User: The target is a bacterial CsbD-like domain-containing protein.

Target sequence: MNWDRIEGNWKQFRGKVRERWGRLTDDDLDVINGNRQQLAGKLQENYGIAKDAADDEIEEFCRDIRDVQVNPKM

Starting nanobody, numbered sequentially along the chain: QVQLVESGGGMVQPGGSLRLSCAASGFTFSEYSMSWVRRAPGKGPEWVSTIYKSGNYTYYADSVKGRFTISRDNAKNTLYLQMNSLKPEDTALYYCARGSFELLESGLFVYWGQGTQVTVSS

Predicted starting complex, target first:
Amino acid sequence: MNWDRIEGNWKQFRGKVRERWGRLTDDDLDVINGNRQQLAGKLQENYGIAKDAADDEIEEFCRDIRDVQVNPKM
Amino acid sequence: QVQLVESGGGMVQPGGSLRLSCAASGFTFSEYSMSWVRRAPGKGPEWVSTIYKSGNYTYYADSVKGRFTISRDNAKNTLYLQMNSLKPEDTALYYCARGSFELLESGLFVYWGQGTQVTVSS
Repeated sequence: MNWDRIEGNWKQFRGKVRERWGRLTDDDLDVINGNRQQLAGKLQENYGIAKDAADDEIEEFCRDIRDVQVNPKM
Repeated sequence: QVQLVESGGGMVQPGGSLRLSCAASGFTFSEYSMSWVRRAPGKGPEWVSTIYKSGNYTYYADSVKGRFTISRDNAKNTLYLQMNSLKPEDTALYYCARGSFELLESGLFVYWGQGTQVTVSS
């Protein structure tokens, strides 16, 4: 899965993002609003990790949800 | 298909050292973050350390900082944990896991090995 599909279907993926990173609040998810760089920033803030580590987190997340049914909303 | 096999555990006295290894197969090792998790007798799993796929970023539980060093060799598909200054509290079954933070609470599938026993007796 690439991030462009997650961004375009944010309502569908918001719950999976929250489940993956339980420290993210509803306000955090609103700020993120499907933006990859905003998610990376929130991961750095909430988990105290470097930017490159946050990028790895997101990349692995996208790879892992590739094994799940993806049905983009119109 | 994902296989993780831990080794290198044993019995040591307090202050001793051990080096754990984890042989990985069935996936592209270099593309994944890897972690060590331990389970002490009568306790639930405890996150110990994570190394990100580049190997440049490592993170540790406070209880092991300064004593344990996580490393990886992507050419050998092997994860390591160097454990120094061992304490009785480090006695546990140590598992190699594919993934990073919140391995137990995440809705994503997490792969674990069978574990290797470390016993530190005074």

All structures and outcomes here come from comparing computed models, not from measurements.

What does S33A do in the nanobody's CDR1?

Expert: S33A is predicted to strengthen binding. Ser33 hydrogen-bonds to target Glu60 through both side chain and backbone. Alanine keeps the backbone bond, so the hydroxyl appears dispensable. Other contacts rearrange, with new salt bridges from binder Lys53 and Glu102 to target Asp56 and Arg20, so the benefit may be indirect. S33A joins the parent sequence, on which later changes are made.

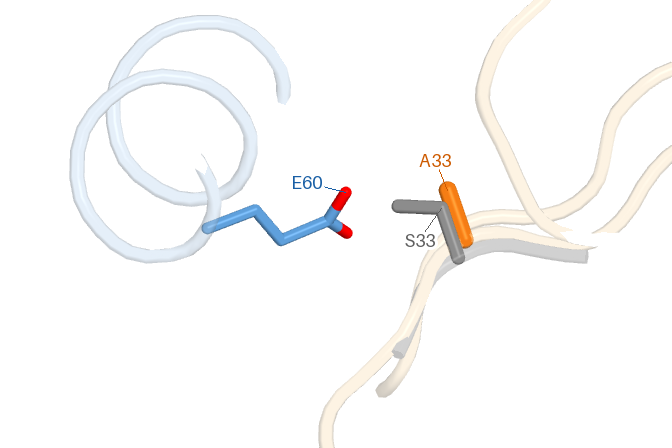
S33A beside target Glu60, with the old side chain gray, the new one orange and the target blue. Only one of the repeated predictions is pictured each time, with dashes for its possible hydrogen bonds; some don't hold up in repeat predictions, and the text doesn't count them.

User: What about Y59E in CDR2?

Expert: Y59E is predicted to weaken binding greatly. Tyr59 rests against target Ile49 and hydrogen-bonds to the backbone of target Ala50. Glutamate offers a charge in place of a ring, probably a poor match for isoleucine, and no reliable binding arrangement emerges.

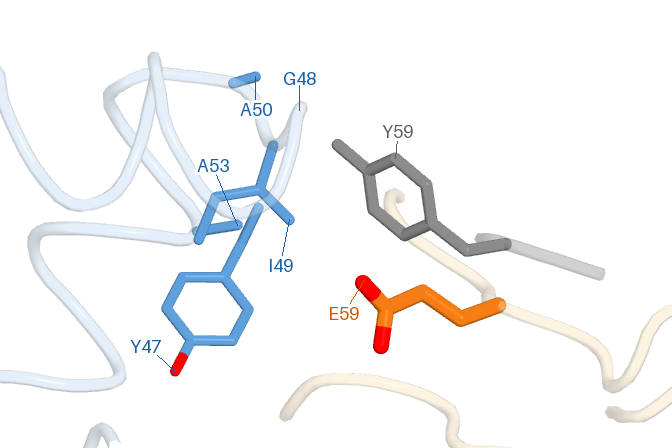
Y59E with target Ile49, Ala50 and their neighbours.

User: And Y57K, in the same loop?

Expert: A large weakening of binding is predicted for Y57K. Tyr57 lies against target Ala50 and Asp52 and hydrogen-bonds to the latter. Lysine could in principle pair with that aspartate, but the variant cannot be placed confidently, suggesting that charge cannot replace the ring's fit.

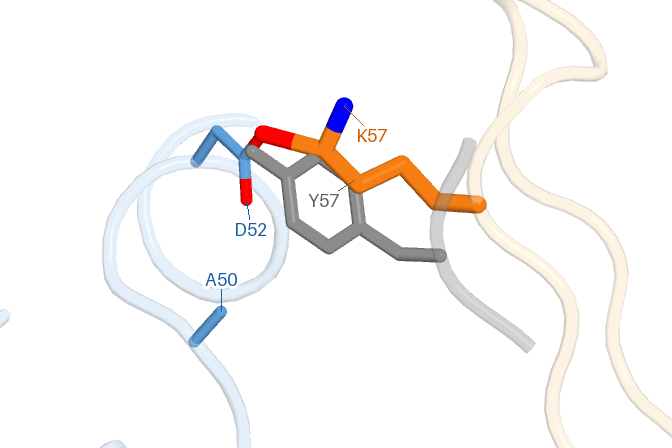
Y57K with target Ala50 and Asp52.

User: How does Y52I fare, also in CDR2?

Expert: Y52I is predicted to weaken binding sharply. Tyr52 contacts target Ala53 and Glu57 and hydrogen-bonds to the glutamate, while isoleucine keeps only the Ala53 contact. The nanobody also shifts, and its Tyr57 loses the hydrogen bond to target Asp52.

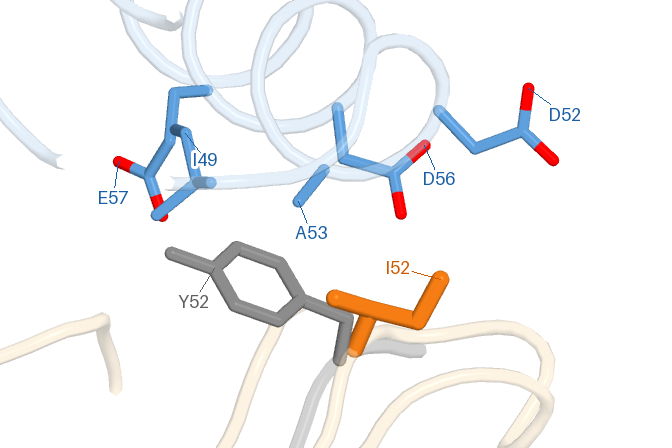
Y52I with target residues including Ala53 and Glu57.

User: What happens with E105L in CDR3?

Expert: Binding is predicted to weaken with E105L. Glu105 forms a salt bridge with target Arg23, whereas leucine finds no lasting partner. Binder Leu108 also loses touch with target Glu19. The missing charge pair is the likeliest cause.

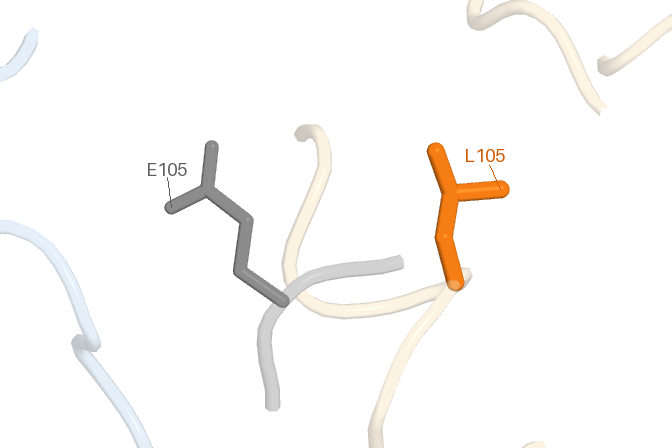
E105L, with the old binder laid onto the new pose and no target residue near enough to draw.

User: What does a round with Y59W show?

Expert: Y59W is predicted to weaken binding severely, leaving no dependable model of the complex. Tryptophan is aromatic, but it is bulkier than tyrosine and lacks the hydroxyl. Aromatic character alone seems insufficient beside target Ile49 and Ala50.

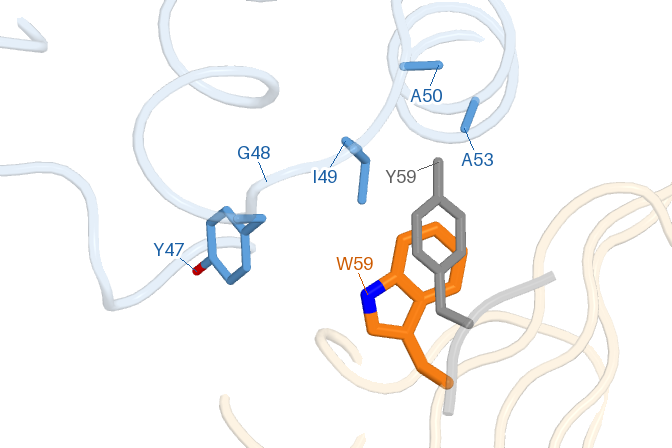
Y59W with target Ile49, Ala50 and nearby residues.

User: And Y52L?

Expert: Y52L is predicted to weaken binding by a wide margin. Like isoleucine, leucine has neither a ring nor a group that can hydrogen-bond to target Glu57. The variant's placement is too uncertain to describe new contacts.

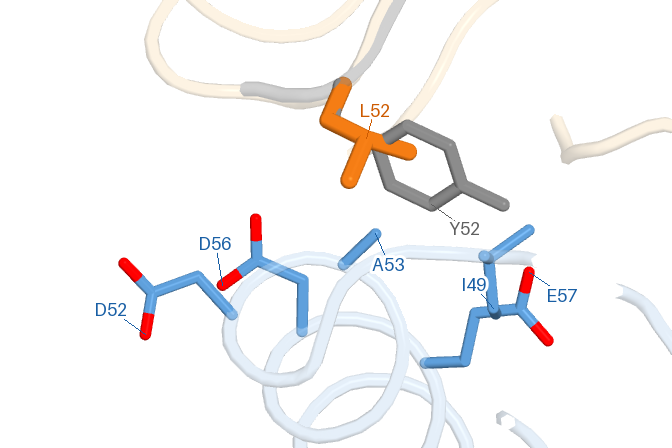
Y52L laid onto the parent's pose, near target Ala53, Asp56 and Glu57.

User: What comes of Y32K in CDR1?

Expert: Y32K is predicted to weaken binding. Tyr32 leans on target Glu60 and Arg63. Lysine keeps the first contact and gains a salt bridge to target Asp64, but gives up Arg63, while binder Glu102 loses its bonds to target Arg20 and Trp21. The new charge pair apparently does not cover these losses.

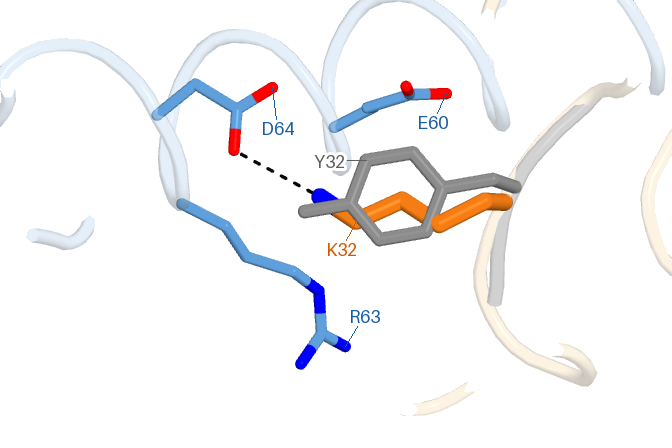
Y32K with target Glu60, Arg63 and Asp64.

User: How about F109K in CDR3?

Expert: F109K is predicted to leave binding about the same. Phe109 touches target Asp64 and Val68, and lysine makes no consistent contact. A new backbone hydrogen bond between binder Gly107 and target Glu19 may compensate, or the ring may contribute little. The parent sequence keeps Phe109.

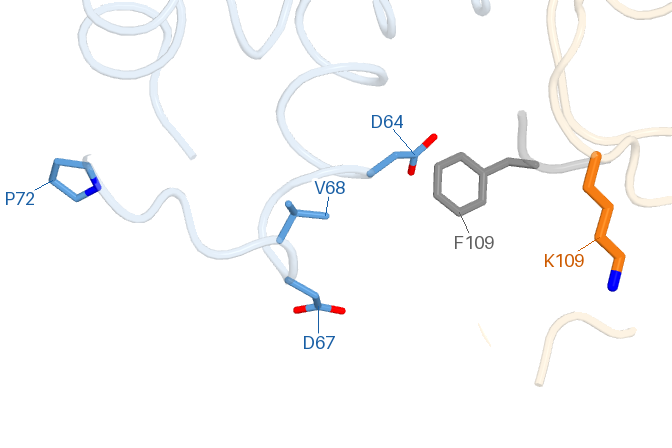
F109K with target Asp64, Asp67, Val68 and Pro72.

User: What is the effect of Y52K?

Expert: Predicted binding weakens greatly with Y52K, and no trustworthy pose is found. A positive charge might seem suited to target Asp56 and Glu57, but a flexible lysine probably cannot reproduce tyrosine's flat surface and precisely placed hydroxyl.

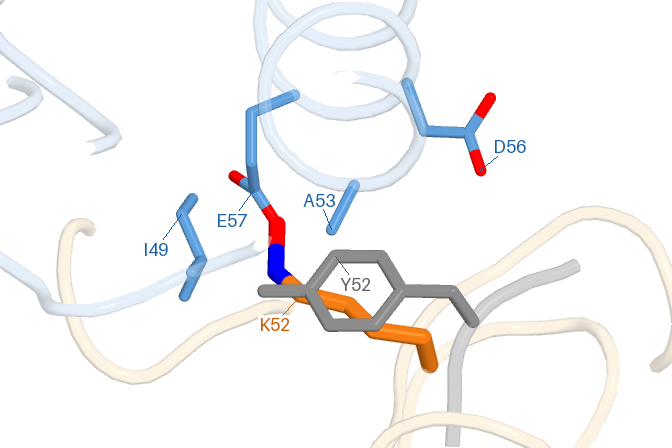
Y52K with target Ile49, Ala53, Asp56 and Glu57.

User: And K53R, next door?

Expert: K53R leaves predicted binding essentially unchanged. Arginine preserves lysine's salt bridges to target Asp56 and Glu59, although it also approaches the like charge of target Arg63. Either positive side chain seems to serve, and Lys53 stays.

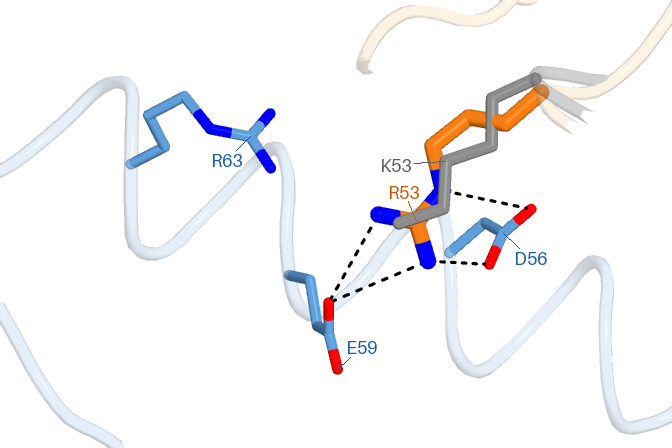
K53R with target Asp56, Glu59 and Arg63.

User: What does Y59V do?

Expert: Y59V is predicted to weaken binding substantially. Valine is hydrophobic, but probably too short to cover target Ile49 as tyrosine does, and its side chain cannot hydrogen-bond to target Ala50. The variant has no convincing position on the target.

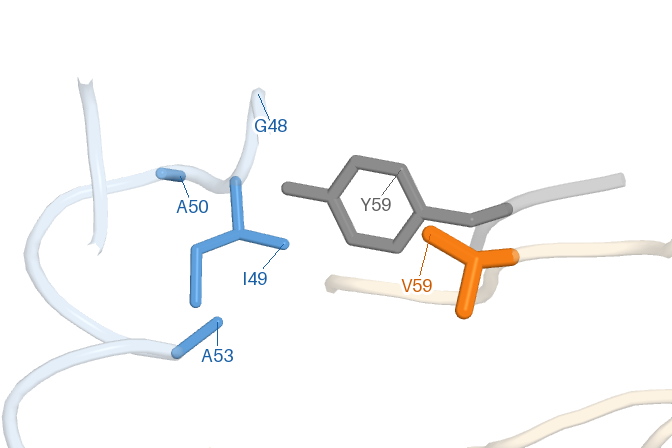
Y59V with target Gly48, Ile49, Ala50 and Ala53.

User: How does E31D in CDR1 turn out?

Expert: E31D is predicted to strengthen binding. Glu31 forms a salt bridge with target Arg63 but also sits near the negative target Glu59. The shorter aspartate keeps the backbone hydrogen bond to Arg63 and nestles against it, without the bridge or the close like charge. Reduced repulsion may explain the gain, which comes even though binder Glu102 loses its bonds to target Arg20 and Trp21. The parent sequence now carries S33A and E31D.

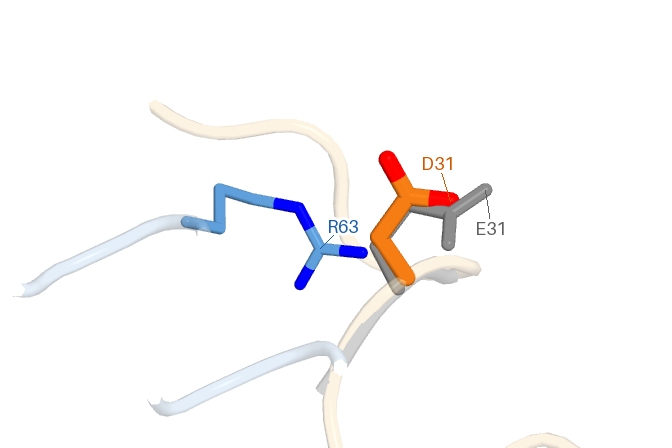
E31D with target Arg63.

User: What about L103W in CDR3?

Expert: Binding is predicted to weaken with L103W. Leucine and tryptophan both lie against target Arg20, so the contacts do not explain the difference.

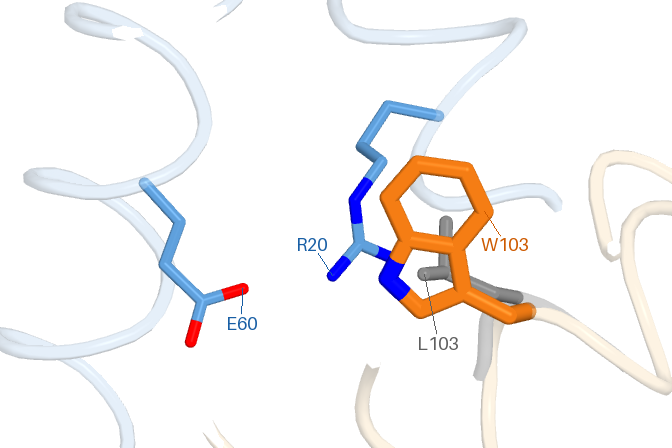
L103W with target Arg20 and Glu60.

User: And a round with Y52M?

Expert: Y52M is predicted to weaken binding greatly. Methionine still touches target Ala53 and Glu57, but the hydrogen bond is gone. Binder Tyr32 also parts from target Arg63, and binder Ser100 loses its bond to target Arg20. Together with isoleucine, leucine and lysine, this suggests that the site needs tyrosine's ring, its hydroxyl or both.

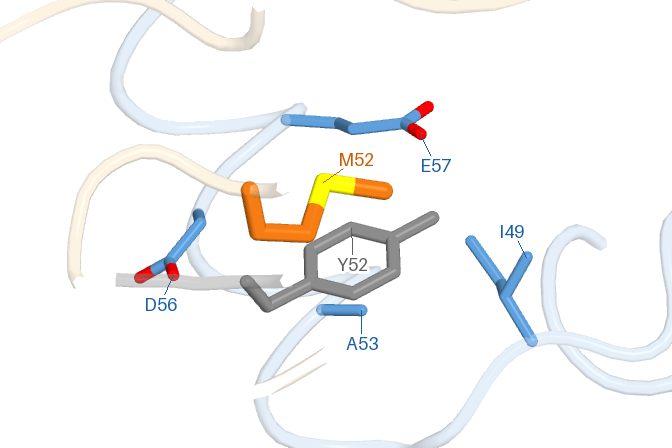
Y52M with target Ile49, Ala53, Asp56 and Glu57.

User: What happens with Y59L?

Expert: Much weaker binding is predicted for Y59L. Leucine only grazes target Ile49 and loses the bond to the target's Ala50 backbone. As with glutamate, tryptophan and valine, the likely problem is the loss of tyrosine's particular shape and hydrogen bond.

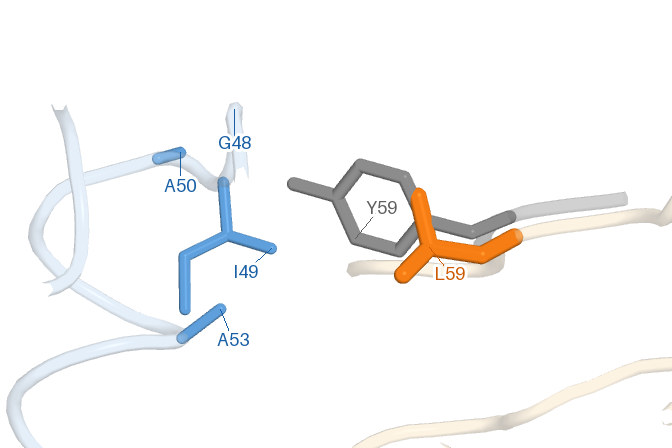
Y59L with target Gly48, Ile49, Ala50 and Ala53.

User: How does L103V compare with the parent sequence?

Expert: L103V is predicted to weaken binding sharply. The shorter valine cannot maintain leucine's contact with target Arg20. Binder Ser100 also loses its hydrogen bond to that arginine, while binder Glu102 leaves target Trp21 and pairs with Arg20. Reach seems to matter, though tryptophan's result suggests that size alone is not enough.

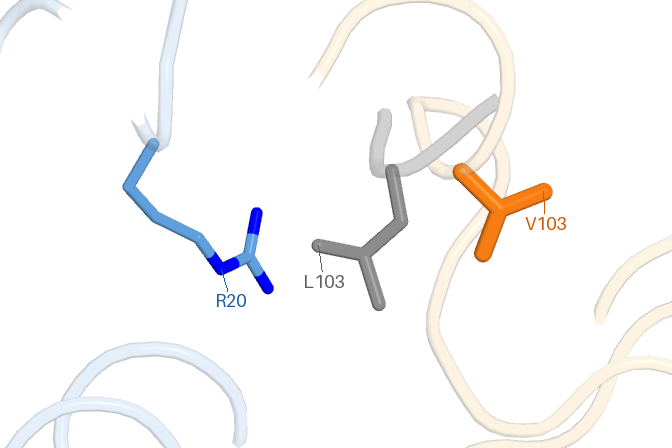
L103V with target Arg20.

User: What does E102I do, also in CDR3?

Expert: E102I is predicted to strengthen binding. Glu102 sits against target Trp21 and Tyr47, close to the like charge of target Glu57. Isoleucine contacts all three, plausibly suiting the aromatic rings while removing repulsion. Binder Tyr52 and Lys53 gain contacts with target Asp56, although binder Tyr32 and Ser100 lose hydrogen bonds to target Asp64 and Arg20. E102I enters the parent sequence.

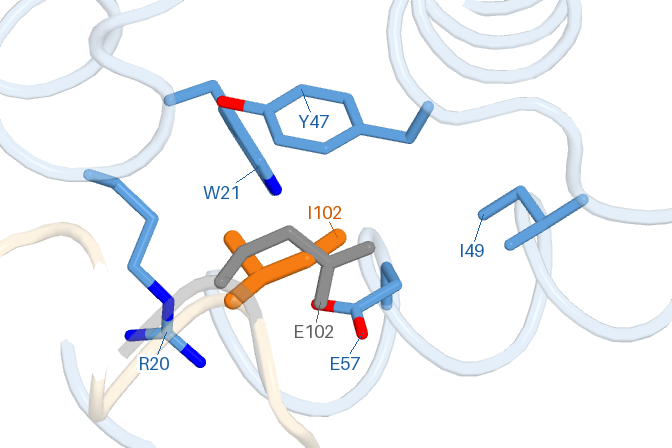
E102I with target residues including Trp21, Tyr47 and Glu57.

User: And S100P, in the same loop?

Expert: S100P is predicted to weaken binding. Ser100 hydrogen-bonds to target Glu57, which proline merely touches, and binder Ile102 trades its Glu57 contact for target Arg20. The lost hydroxyl or a more constrained backbone could be responsible.

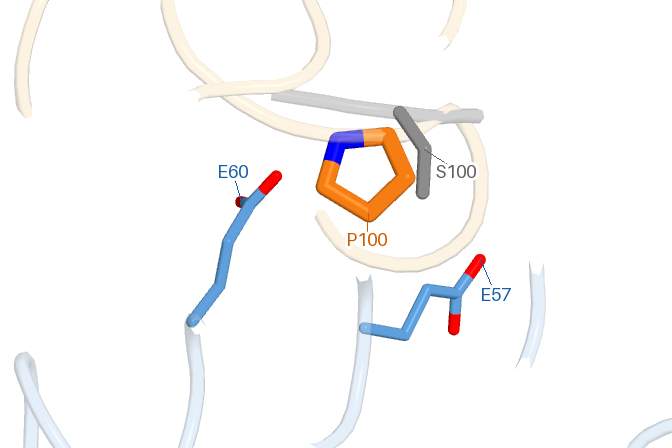
S100P with target Glu57 and Glu60.

User: Which design is best overall, and what does this target want from a binder?

Expert: The best design combines S33A, E31D and E102I. It is predicted to bind much more strongly than the starting nanobody, with a confidently modelled interface.

Final sequence: QVQLVESGGGMVQPGGSLRLSCAASGFTFSDYAMSWVRRAPGKGPEWVSTIYKSGNYTYYADSVKGRFTISRDNAKNTLYLQMNSLKPEDTALYYCARGSFILLESGLFVYWGQGTQVTVSS

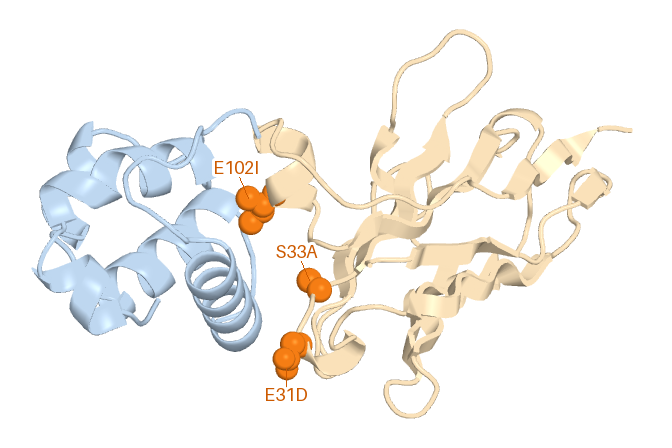
The final complex, with the target pale blue, the binder pale orange and the changed side chains as orange spheres.

The predictions favor keeping the CDR2 tyrosines, each of which combines packing with a hydrogen bond: Tyr52 at target Glu57, Tyr57 at target Asp52, and Tyr59 at target Ile49 and Ala50. Every replacement tried there greatly weakens predicted binding.

They also favor matched charges, with a positive side chain at binder position 53 for target Asp56 and Glu59, and glutamate at 105 for target Arg23. Negative charge close to the target's own acids appears best avoided: the shorter aspartate is preferred at binder position 31, and hydrophobic isoleucine at 102, against target Trp21 and Tyr47.

Elsewhere on the binder, the models prefer a small alanine at 33 and tyrosine at 32 beside target Glu60, serine rather than proline at 100 to bond with target Glu57, and leucine at 103 against target Arg20, where both valine and tryptophan do worse. Binder position 109 appears more forgiving, tolerating lysine in place of phenylalanine.